# Editing an antibody Fv against ribosomal protein L17

The target was 50S ribosomal protein L17 from the Parcubacteria group.

Target sequence: MRHQSNKKILSLRYDQRRSLLKSLAQSLILHEKLTTTETKAKTIKPIVEKMITRAKKQDISAIRLLRRSLSEVAVKKLMKLAQRYALRPGGYLHLVKLPSRLQDAAPQALITFTE

Starting Fv, with heavy (HC) and light (LC) chains each numbered sequentially: VH: QVQLQESGPGLVAPSQSLSITCTVSGFSLTGFAVNWVRQPPGKGLEWLGMIDMRGITNYNSALKSRLSISKDNSKSQVFLKMNSLHTDDTARYYCARLELRSLPYWGQGTTVTVSS VL: DIVLTQSPASLSASVGETVTITCRASGNLKHGLAWYQQKQGKSPQLLVYYIDMLEDGVPSRFSGSGSGTQYSLKINSLQPDDFGSYYCQHSDKTITFGGGTKLEIK

Co-folded model of the target and the binder:
Amino acid sequence: MRHQSNKKILSLRYDQRRSLLKSLAQSLILHEKLTTTETKAKTIKPIVEKMITRAKKQDISAIRLLRRSLSEVAVKKLMKLAQRYALRPGGYLHLVKLPSRLQDAAPQALITFTE
Amino acid sequence: QVQLQESGPGLVAPSQSLSITCTVSGFSLTGFAVNWVRQPPGKGLEWLGMIDMRGITNYNSALKSRLSISKDNSKSQVFLKMNSLHTDDTARYYCARLELRSLPYWGQGTTVTVSS
Amino acid sequence: DIVLTQSPASLSASVGETVTITCRASGNLKHGLAWYQQKQGKSPQLLVYYIDMLEDGVPSRFSGSGSGTQYSLKINSLQPDDFGSYYCQHSDKTITFGGGTKLEIK
């Protein structure tokens, strides 16, 4: 039995936060870069790096797990991107802090695929 | 544009050695494995071996004693050598790039005939 | 060492028909299976990889399926351009091809 319902009381509902993170991950994978708030960038970086680590196995189980979280187009893209990192043990994403868009807006960051 | 092109001798005598060169463009040999595949006339595809991005080779176990695959990354070339040719080594020889455990890019192939 | 057995070895069919080609593996394929089309005098062309993922540019009338030791390529509504030879393929440390299926018109 799950006891995680309402476990986090954050600015977004738990389900809404998951949907946002999935959307951000797909945008990063499909475009190979993403500009977003620093908080969102720091949150998705380890998530997408784990997806890259799984994709590096280049097997059916990796594809099936990734399909649960990503569209087919994003999975195809990620599987191809993971080949770039076949010999690299980690550090697939680079995060750069940017100035805020507005004087009192949240800090922004650019996240890209390394090399 | 990813391209592979095979260049070989055409006609070779039995017991001699075969040397075929695969010249690639549109990608680096440090990023992708390249495979050799042959097809005897009217028959199916037979994998011969591969060389990966680090230069490590794997061979068809039935042919391993006669095969050698090497590459020159700076020239974008992969080399196939096969010793002690028999007439049943007559085939079209292909090089192909491995991606996602499959071969989406092939050369046009070069025909090698082993005959006296 | 995995052996791939394709059936049938040859198949005759008419334009507009739906055909299925099968590939049986001697053991479970945890790395999946690919399918190729080869027209006479041409290099093989990748159709499907990882069992059921279509290569870019391949018409959706081609579909792959299977698990374990049994795999199939289905071609819906055959077109004149679909006639030729078909091969299944598995990759682990080495690559294995099936023996091929020749698809002939009529």

All structures and binding effects here were predicted by computation, and none should be taken as an experimental result.

## Trial 1: LC Tyr49Phe

LC Tyr49Phe, a framework edit beside CDR-L2, was expected to help. Tyrosine had only grazed Lys76 on a target helix, whereas phenylalanine packed against it. Removing the hydroxyl may have let the ring settle against the lysine's hydrocarbon stem. Next door, LC Tyr50 gained a hydrogen bond to target Gln58 and lost its packing on Asp59. This design became the current lead.

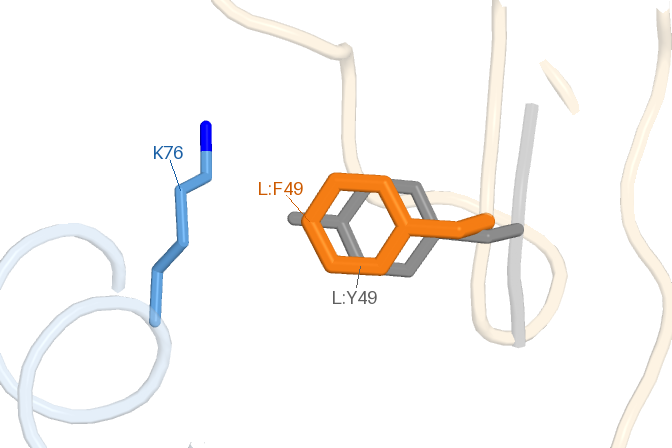
LC Tyr49Phe beside target Lys76, with the old side chain gray, the new one orange and target residues blue. Each close-up shows one of several predicted models, with close polar atoms joined by dashes; some don't hold up in repeat predictions, and the text doesn't count them.

## Trial 2: LC Lys30Tyr

No real change was predicted for LC Lys30Tyr in CDR-L1. Both residues made the same backbone-to-backbone hydrogen bond with target Ile60, a contact that needs no particular side chain. Lysine stayed.

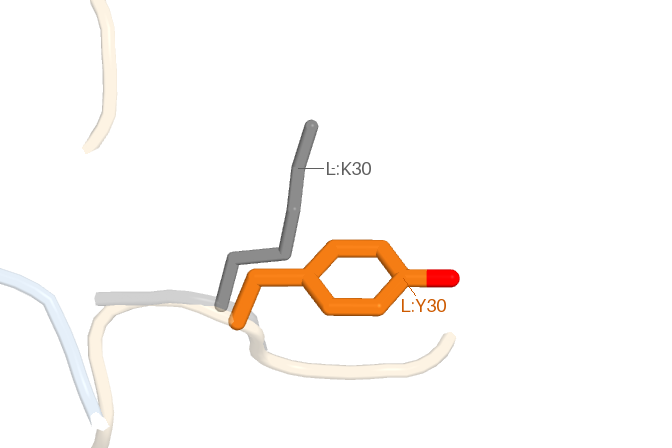
Close-up of LC Lys30Tyr, with no target residue near enough to draw.

## Trial 3: HC Phe32His and HC Arg54Tyr

Together, HC Phe32His and HC Arg54Tyr were expected to hurt badly. In CDR-H1, histidine lost phenylalanine's faint contact with target Gln83. In CDR-H2, tyrosine packed on target Leu87, as arginine had.

Elsewhere, HC Met53 left Leu87, and the hydrogen bonds from LC Lys30 to target Ile60 and from LC Tyr50 to target Gln58 disappeared. Losses across both chains suggested a shifted fit, though neither edit could be blamed individually. Both were dropped.

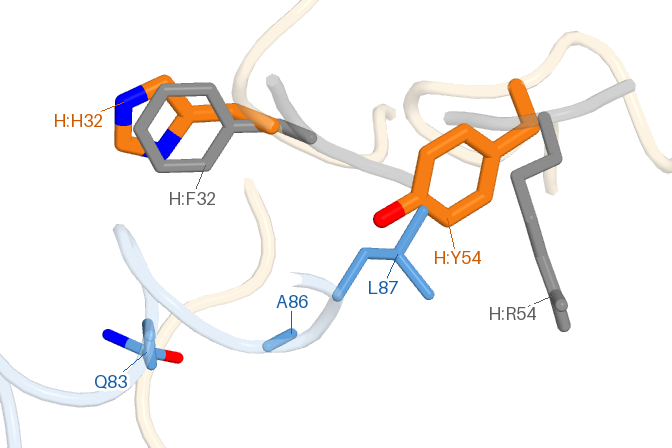
HC Phe32His and HC Arg54Tyr with target Gln83, Ala86 and Leu87.

## Trial 4: HC Leu100Val

HC Leu100Val in CDR-H3 was expected to make little difference. The shorter valine kept leucine's packing on target Met79 and Lys80 but lost its backbone hydrogen bond to Gln83.

Other binder residues gained contacts, including LC Phe49 with target Lys80, while two hydrogen bonds to target Gln58 and the packing of LC Met53 on target Ile63 went. These changes apparently balanced out, and leucine was retained.

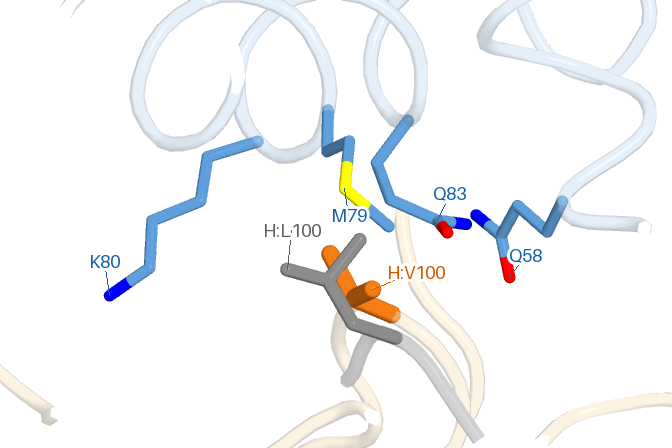
HC Leu100Val with target Gln58, Met79, Lys80 and Gln83.

## Trial 5: LC His31Tyr

The CDR-L1 edit LC His31Tyr was expected to help. Histidine had only brushed the target's Gln58, Asp59 and Ile60. Tyrosine packed on the first two, both loop residues, and LC Lys30 also came to rest on Asp59. The larger ring probably covered this loop better, outweighing a lost hydrogen bond from HC Arg101 to the target's Gln58 backbone. Tyrosine joined the current lead.

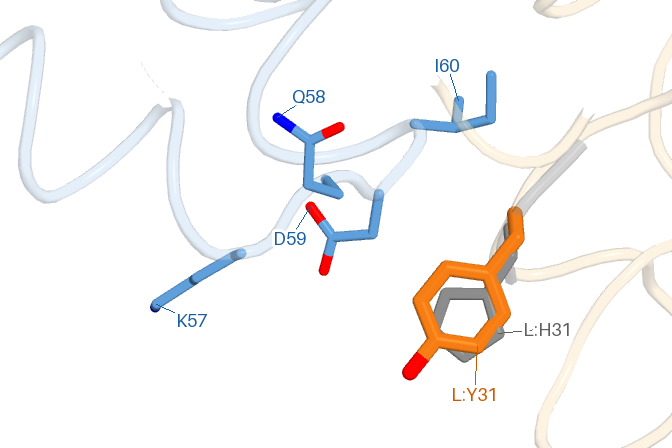
LC His31Tyr beside target Lys57, Gln58, Asp59 and Ile60.

## Trial 6: HC Leu100Trp and LC Asp56Ile

Combining HC Leu100Trp with LC Asp56Ile was expected to hurt. Tryptophan still packed on target Met79 and Lys80 but lost leucine's packing and backbone hydrogen bond with Gln83. In CDR-L2, aspartate had formed a salt bridge with target Lys80, while uncharged isoleucine made no lasting contact. Either the lost charge pair or the added bulk could have been responsible, and neither edit was kept.

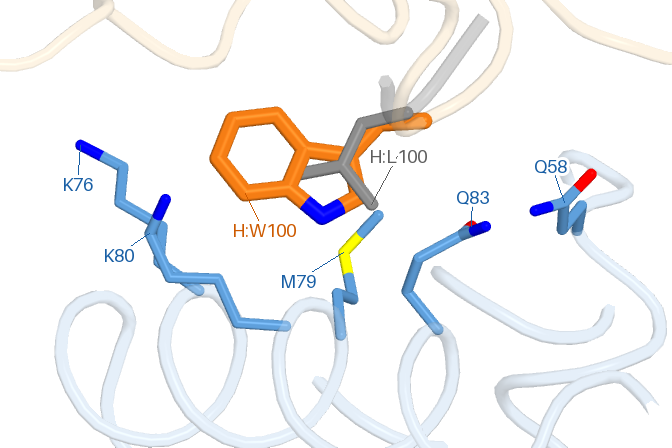
HC Leu100Trp with target Gln58, Lys76, Met79, Lys80 and Gln83.

## Trial 7: LC Phe49Tyr and LC Met53Phe

The pair LC Phe49Tyr and LC Met53Phe came out level with the current lead in the prediction. The restored tyrosine again made only glancing contact with target Lys76. In CDR-L2, phenylalanine kept methionine's packing on target Ile63, Glu72 and Lys76 and added Arg67 and Val75. A gain might have masked a loss, or both effects might have been small. Neither edit went forward.

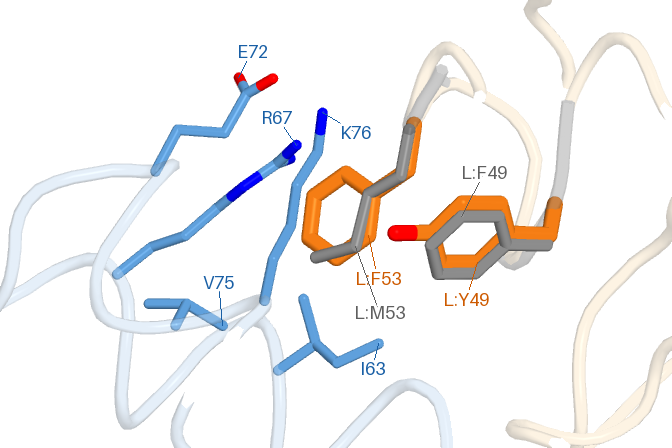
LC Phe49Tyr and LC Met53Phe with target Ile63, Arg67, Glu72, Val75 and Lys76.

## Trial 8: HC Leu100Phe and LC Met53Tyr

HC Leu100Phe with LC Met53Tyr was expected to hurt. Like tryptophan, phenylalanine at HC 100 kept target Met79 and Lys80 but lost Gln83. Tyrosine at LC 53 extended methionine's packing to target Arg67, Val75 and Met79, and hydrogen bonded to Arg67.

Both designs with an aromatic at HC 100 had now fared worse, hinting at limited room there, but each carried a second edit. The pair was discarded.

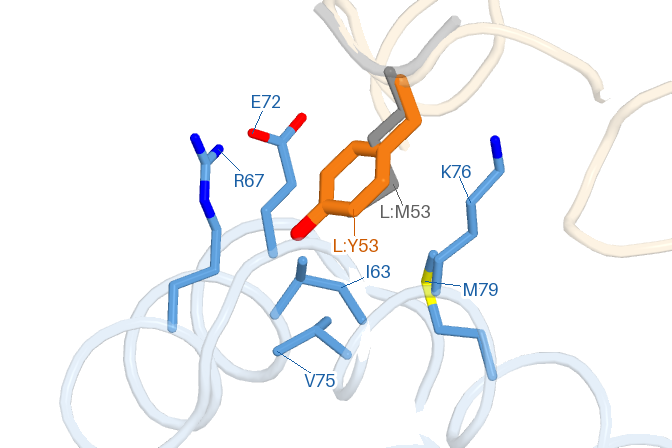
LC Met53Tyr with target Ile63, Arg67, Glu72, Val75, Lys76 and Met79.

## Trial 9: LC Met53Phe

Alone, LC Met53Phe was expected neither to help nor to hurt. The ring held target Ile63 and Lys76, added Arg67 and Val75, and let go of Glu72. Flexible methionine seemed to cover this helical surface adequately, and it stayed. The result also suggested that restoring LC Tyr49 in trial 7 had cost little, so phenylalanine's advantage there may have depended on its surroundings.

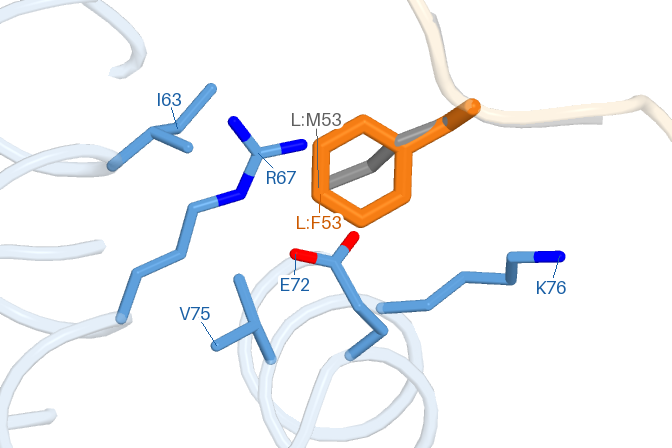
LC Met53Phe with target Ile63, Arg67, Glu72, Val75 and Lys76.

## Trial 10: LC Lys30Arg

Predicted binding hardly moved with LC Lys30Arg. Arginine preserved the backbone hydrogen bond to target Ile60 and replaced lysine's packing on Asp59 with a salt bridge. Charge pairs exposed to water often add little, which may have been the case here. The edit was not adopted.

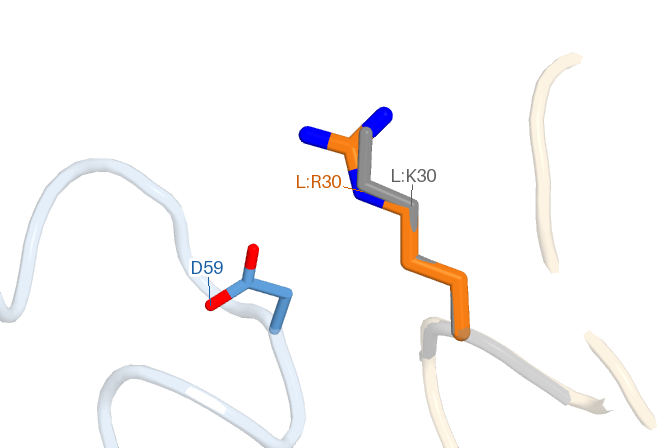
LC Lys30Arg beside target Asp59.

## Trial 11: HC Met53Arg and HC Leu100Val

HC Met53Arg and HC Leu100Val were jointly expected to help. In CDR-H2, arginine packed on target Leu87 as methionine had, plausibly through its long hydrocarbon stem. Valine gave up packing on target Met79 and Gln83 but held Lys80 and the backbone hydrogen bond to Gln83.

Target Lys80 also gained packing from LC Phe49 and a salt bridge with LC Glu55, while LC Lys30 stopped packing on target Asp59. Valine alone had been neutral in an earlier design, but arginine was never tried alone, so the credit went to the pair. Both entered the current lead.

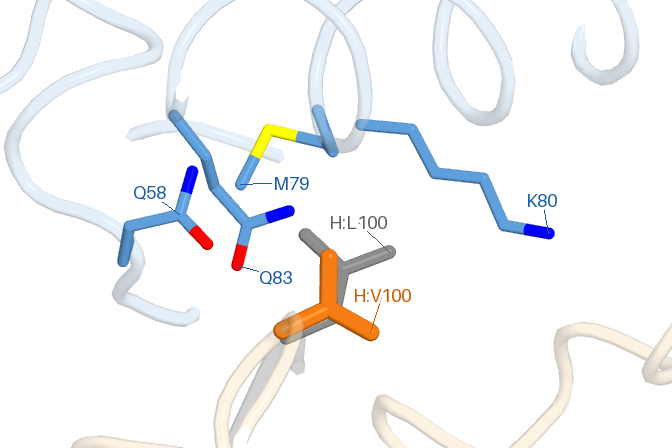
HC Leu100Val with target Gln58, Met79, Lys80 and Gln83.

## Trial 12: LC Tyr31His

Going back to histidine with LC Tyr31His was expected to hurt. It traded tyrosine's packing on target Asp59 for hydrogen bonding with Gln58. Hydrogen bonds from LC Lys30 to target Ile60, LC Tyr50 to the target's Gln58 backbone, and HC Val100 to target Gln83 were lost. As in trial 5, the larger ring appeared to seat the loop better, and tyrosine remained.

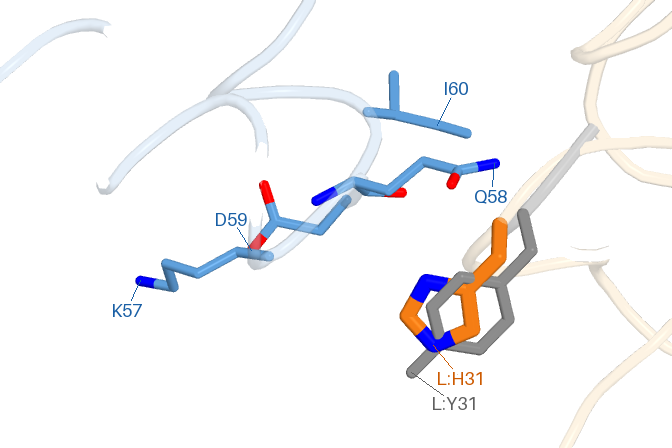
LC Tyr31His beside target Lys57, Gln58, Asp59 and Ile60.

## Trial 13: HC Val100Pro

For HC Val100Pro, the expected effect was negligible. Proline packed on target Gln58 and Gln83, giving up valine's packing on Lys80 and its backbone hydrogen bond to Gln83. The position seemed to accept compact nonpolar residues even without that bond. Valine was kept.

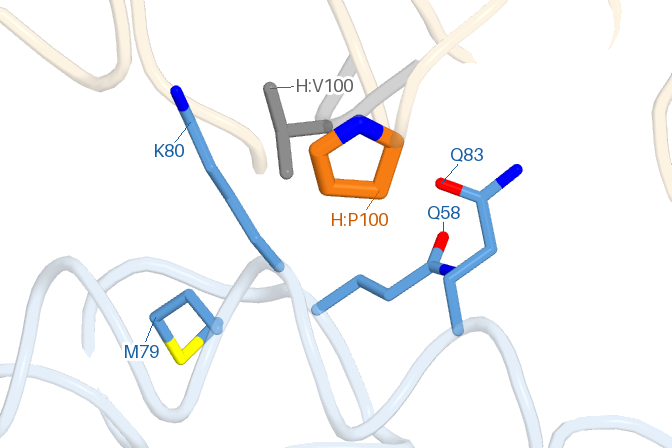
HC Val100Pro with target Gln58, Met79, Lys80 and Gln83.

## Trial 14: LC Ile95Val

LC Ile95Val in CDR-L3 left predicted binding much as it was. Neither residue stayed in contact with the target, so removing one carbon presumably mattered little. The current lead was unchanged.

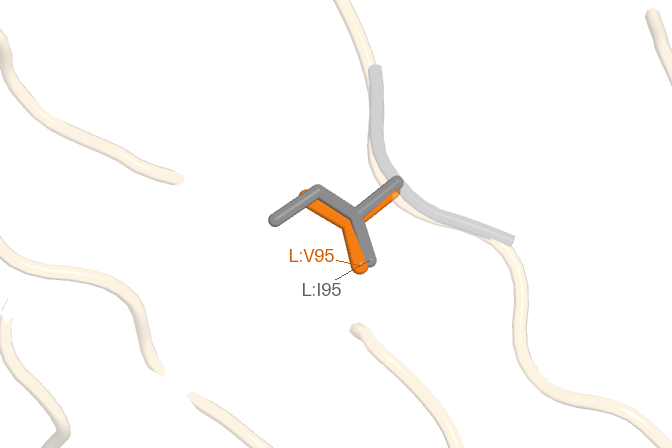
Close-up of LC Ile95Val, with no target residue within drawing range.

## Trial 15: LC Leu29Tyr

LC Leu29Tyr in CDR-L1 was expected to hurt. Both residues merely skimmed target Ile60. LC Tyr50 lost a hydrogen bond to target Gln58 and LC Met53 left target Ile63, but the same losses had been tolerated in trial 4, so the contacts did not fully explain the result. The bulkier ring may have disturbed the CDR's shape, and leucine was retained.

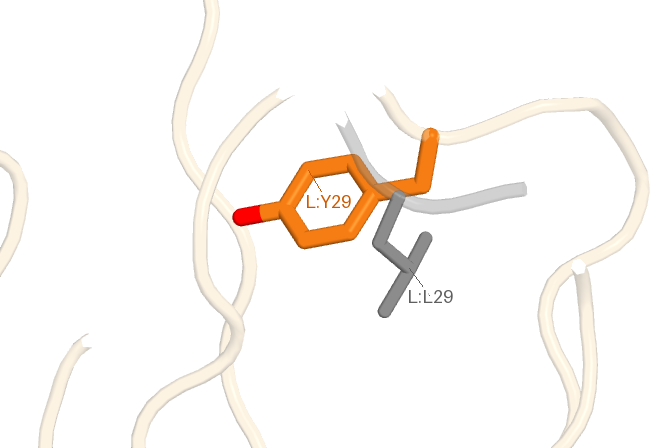
Close-up of LC Leu29Tyr, with no target residue close enough to show.

## The final design

The best design came from trial 11 and carried HC Met53Arg, HC Leu100Val, LC His31Tyr and LC Tyr49Phe. It was predicted to bind far better than the starting Fv, with a confidently modelled interface.

Final sequence: VH: QVQLQESGPGLVAPSQSLSITCTVSGFSLTGFAVNWVRQPPGKGLEWLGMIDRRGITNYNSALKSRLSISKDNSKSQVFLKMNSLHTDDTARYYCARLEVRSLPYWGQGTTVTVSS VL: DIVLTQSPASLSASVGETVTITCRASGNLKYGLAWYQQKQGKSPQLLVFYIDMLEDGVPSRFSGSGSGTQYSLKINSLQPDDFGSYYCQHSDKTITFGGGTKLEIK

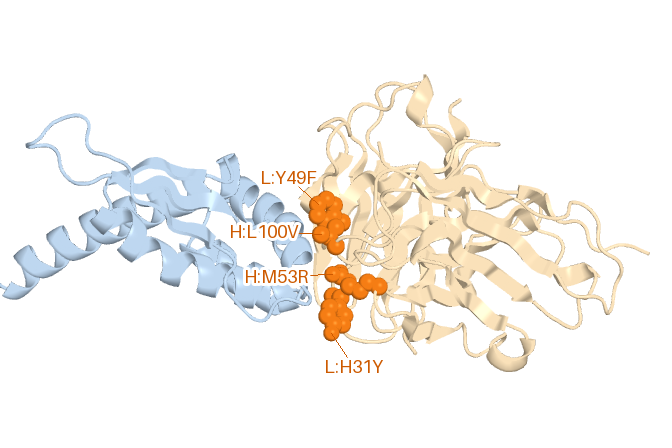
The final complex, with the target pale blue, the binder pale orange and the changed side chains as orange spheres.

## What this target wants from a binder

The predictions favored an interface centered on CDR-L2. LC Tyr50 hydrogen bonded to target Gln58 and packed on Ile60, Ile63 and Met79, with nonpolar support from LC Ile51 and Met53. Acidic side chains matched the target's basic helices: LC Asp52 met Arg67, LC Glu55 met Lys80, and LC Asp56 met both Lys76 and Lys80. The backbones of LC Lys30 and Leu54 bonded to target Ile60 and Lys76, respectively.

Around that core, the clearest predicted preference was tyrosine at LC 31, against target Asp59. Phenylalanine at LC 49 suited target Lys76 and Lys80, though less consistently. A compact nonpolar residue at HC 100 fitted near target Lys80 and Gln83, and valine there was favored together with HC Arg53 on target Leu87.

The predictions argued against tyrosine at LC 29, histidine at LC 31 and, most strongly, HC Phe32His combined with HC Arg54Tyr. Aromatics at HC 100 and removal of the LC Asp56 charge also looked unfavorable, though only in paired edits. Extra side-chain contacts at LC 30 or LC 53 brought no predicted gain.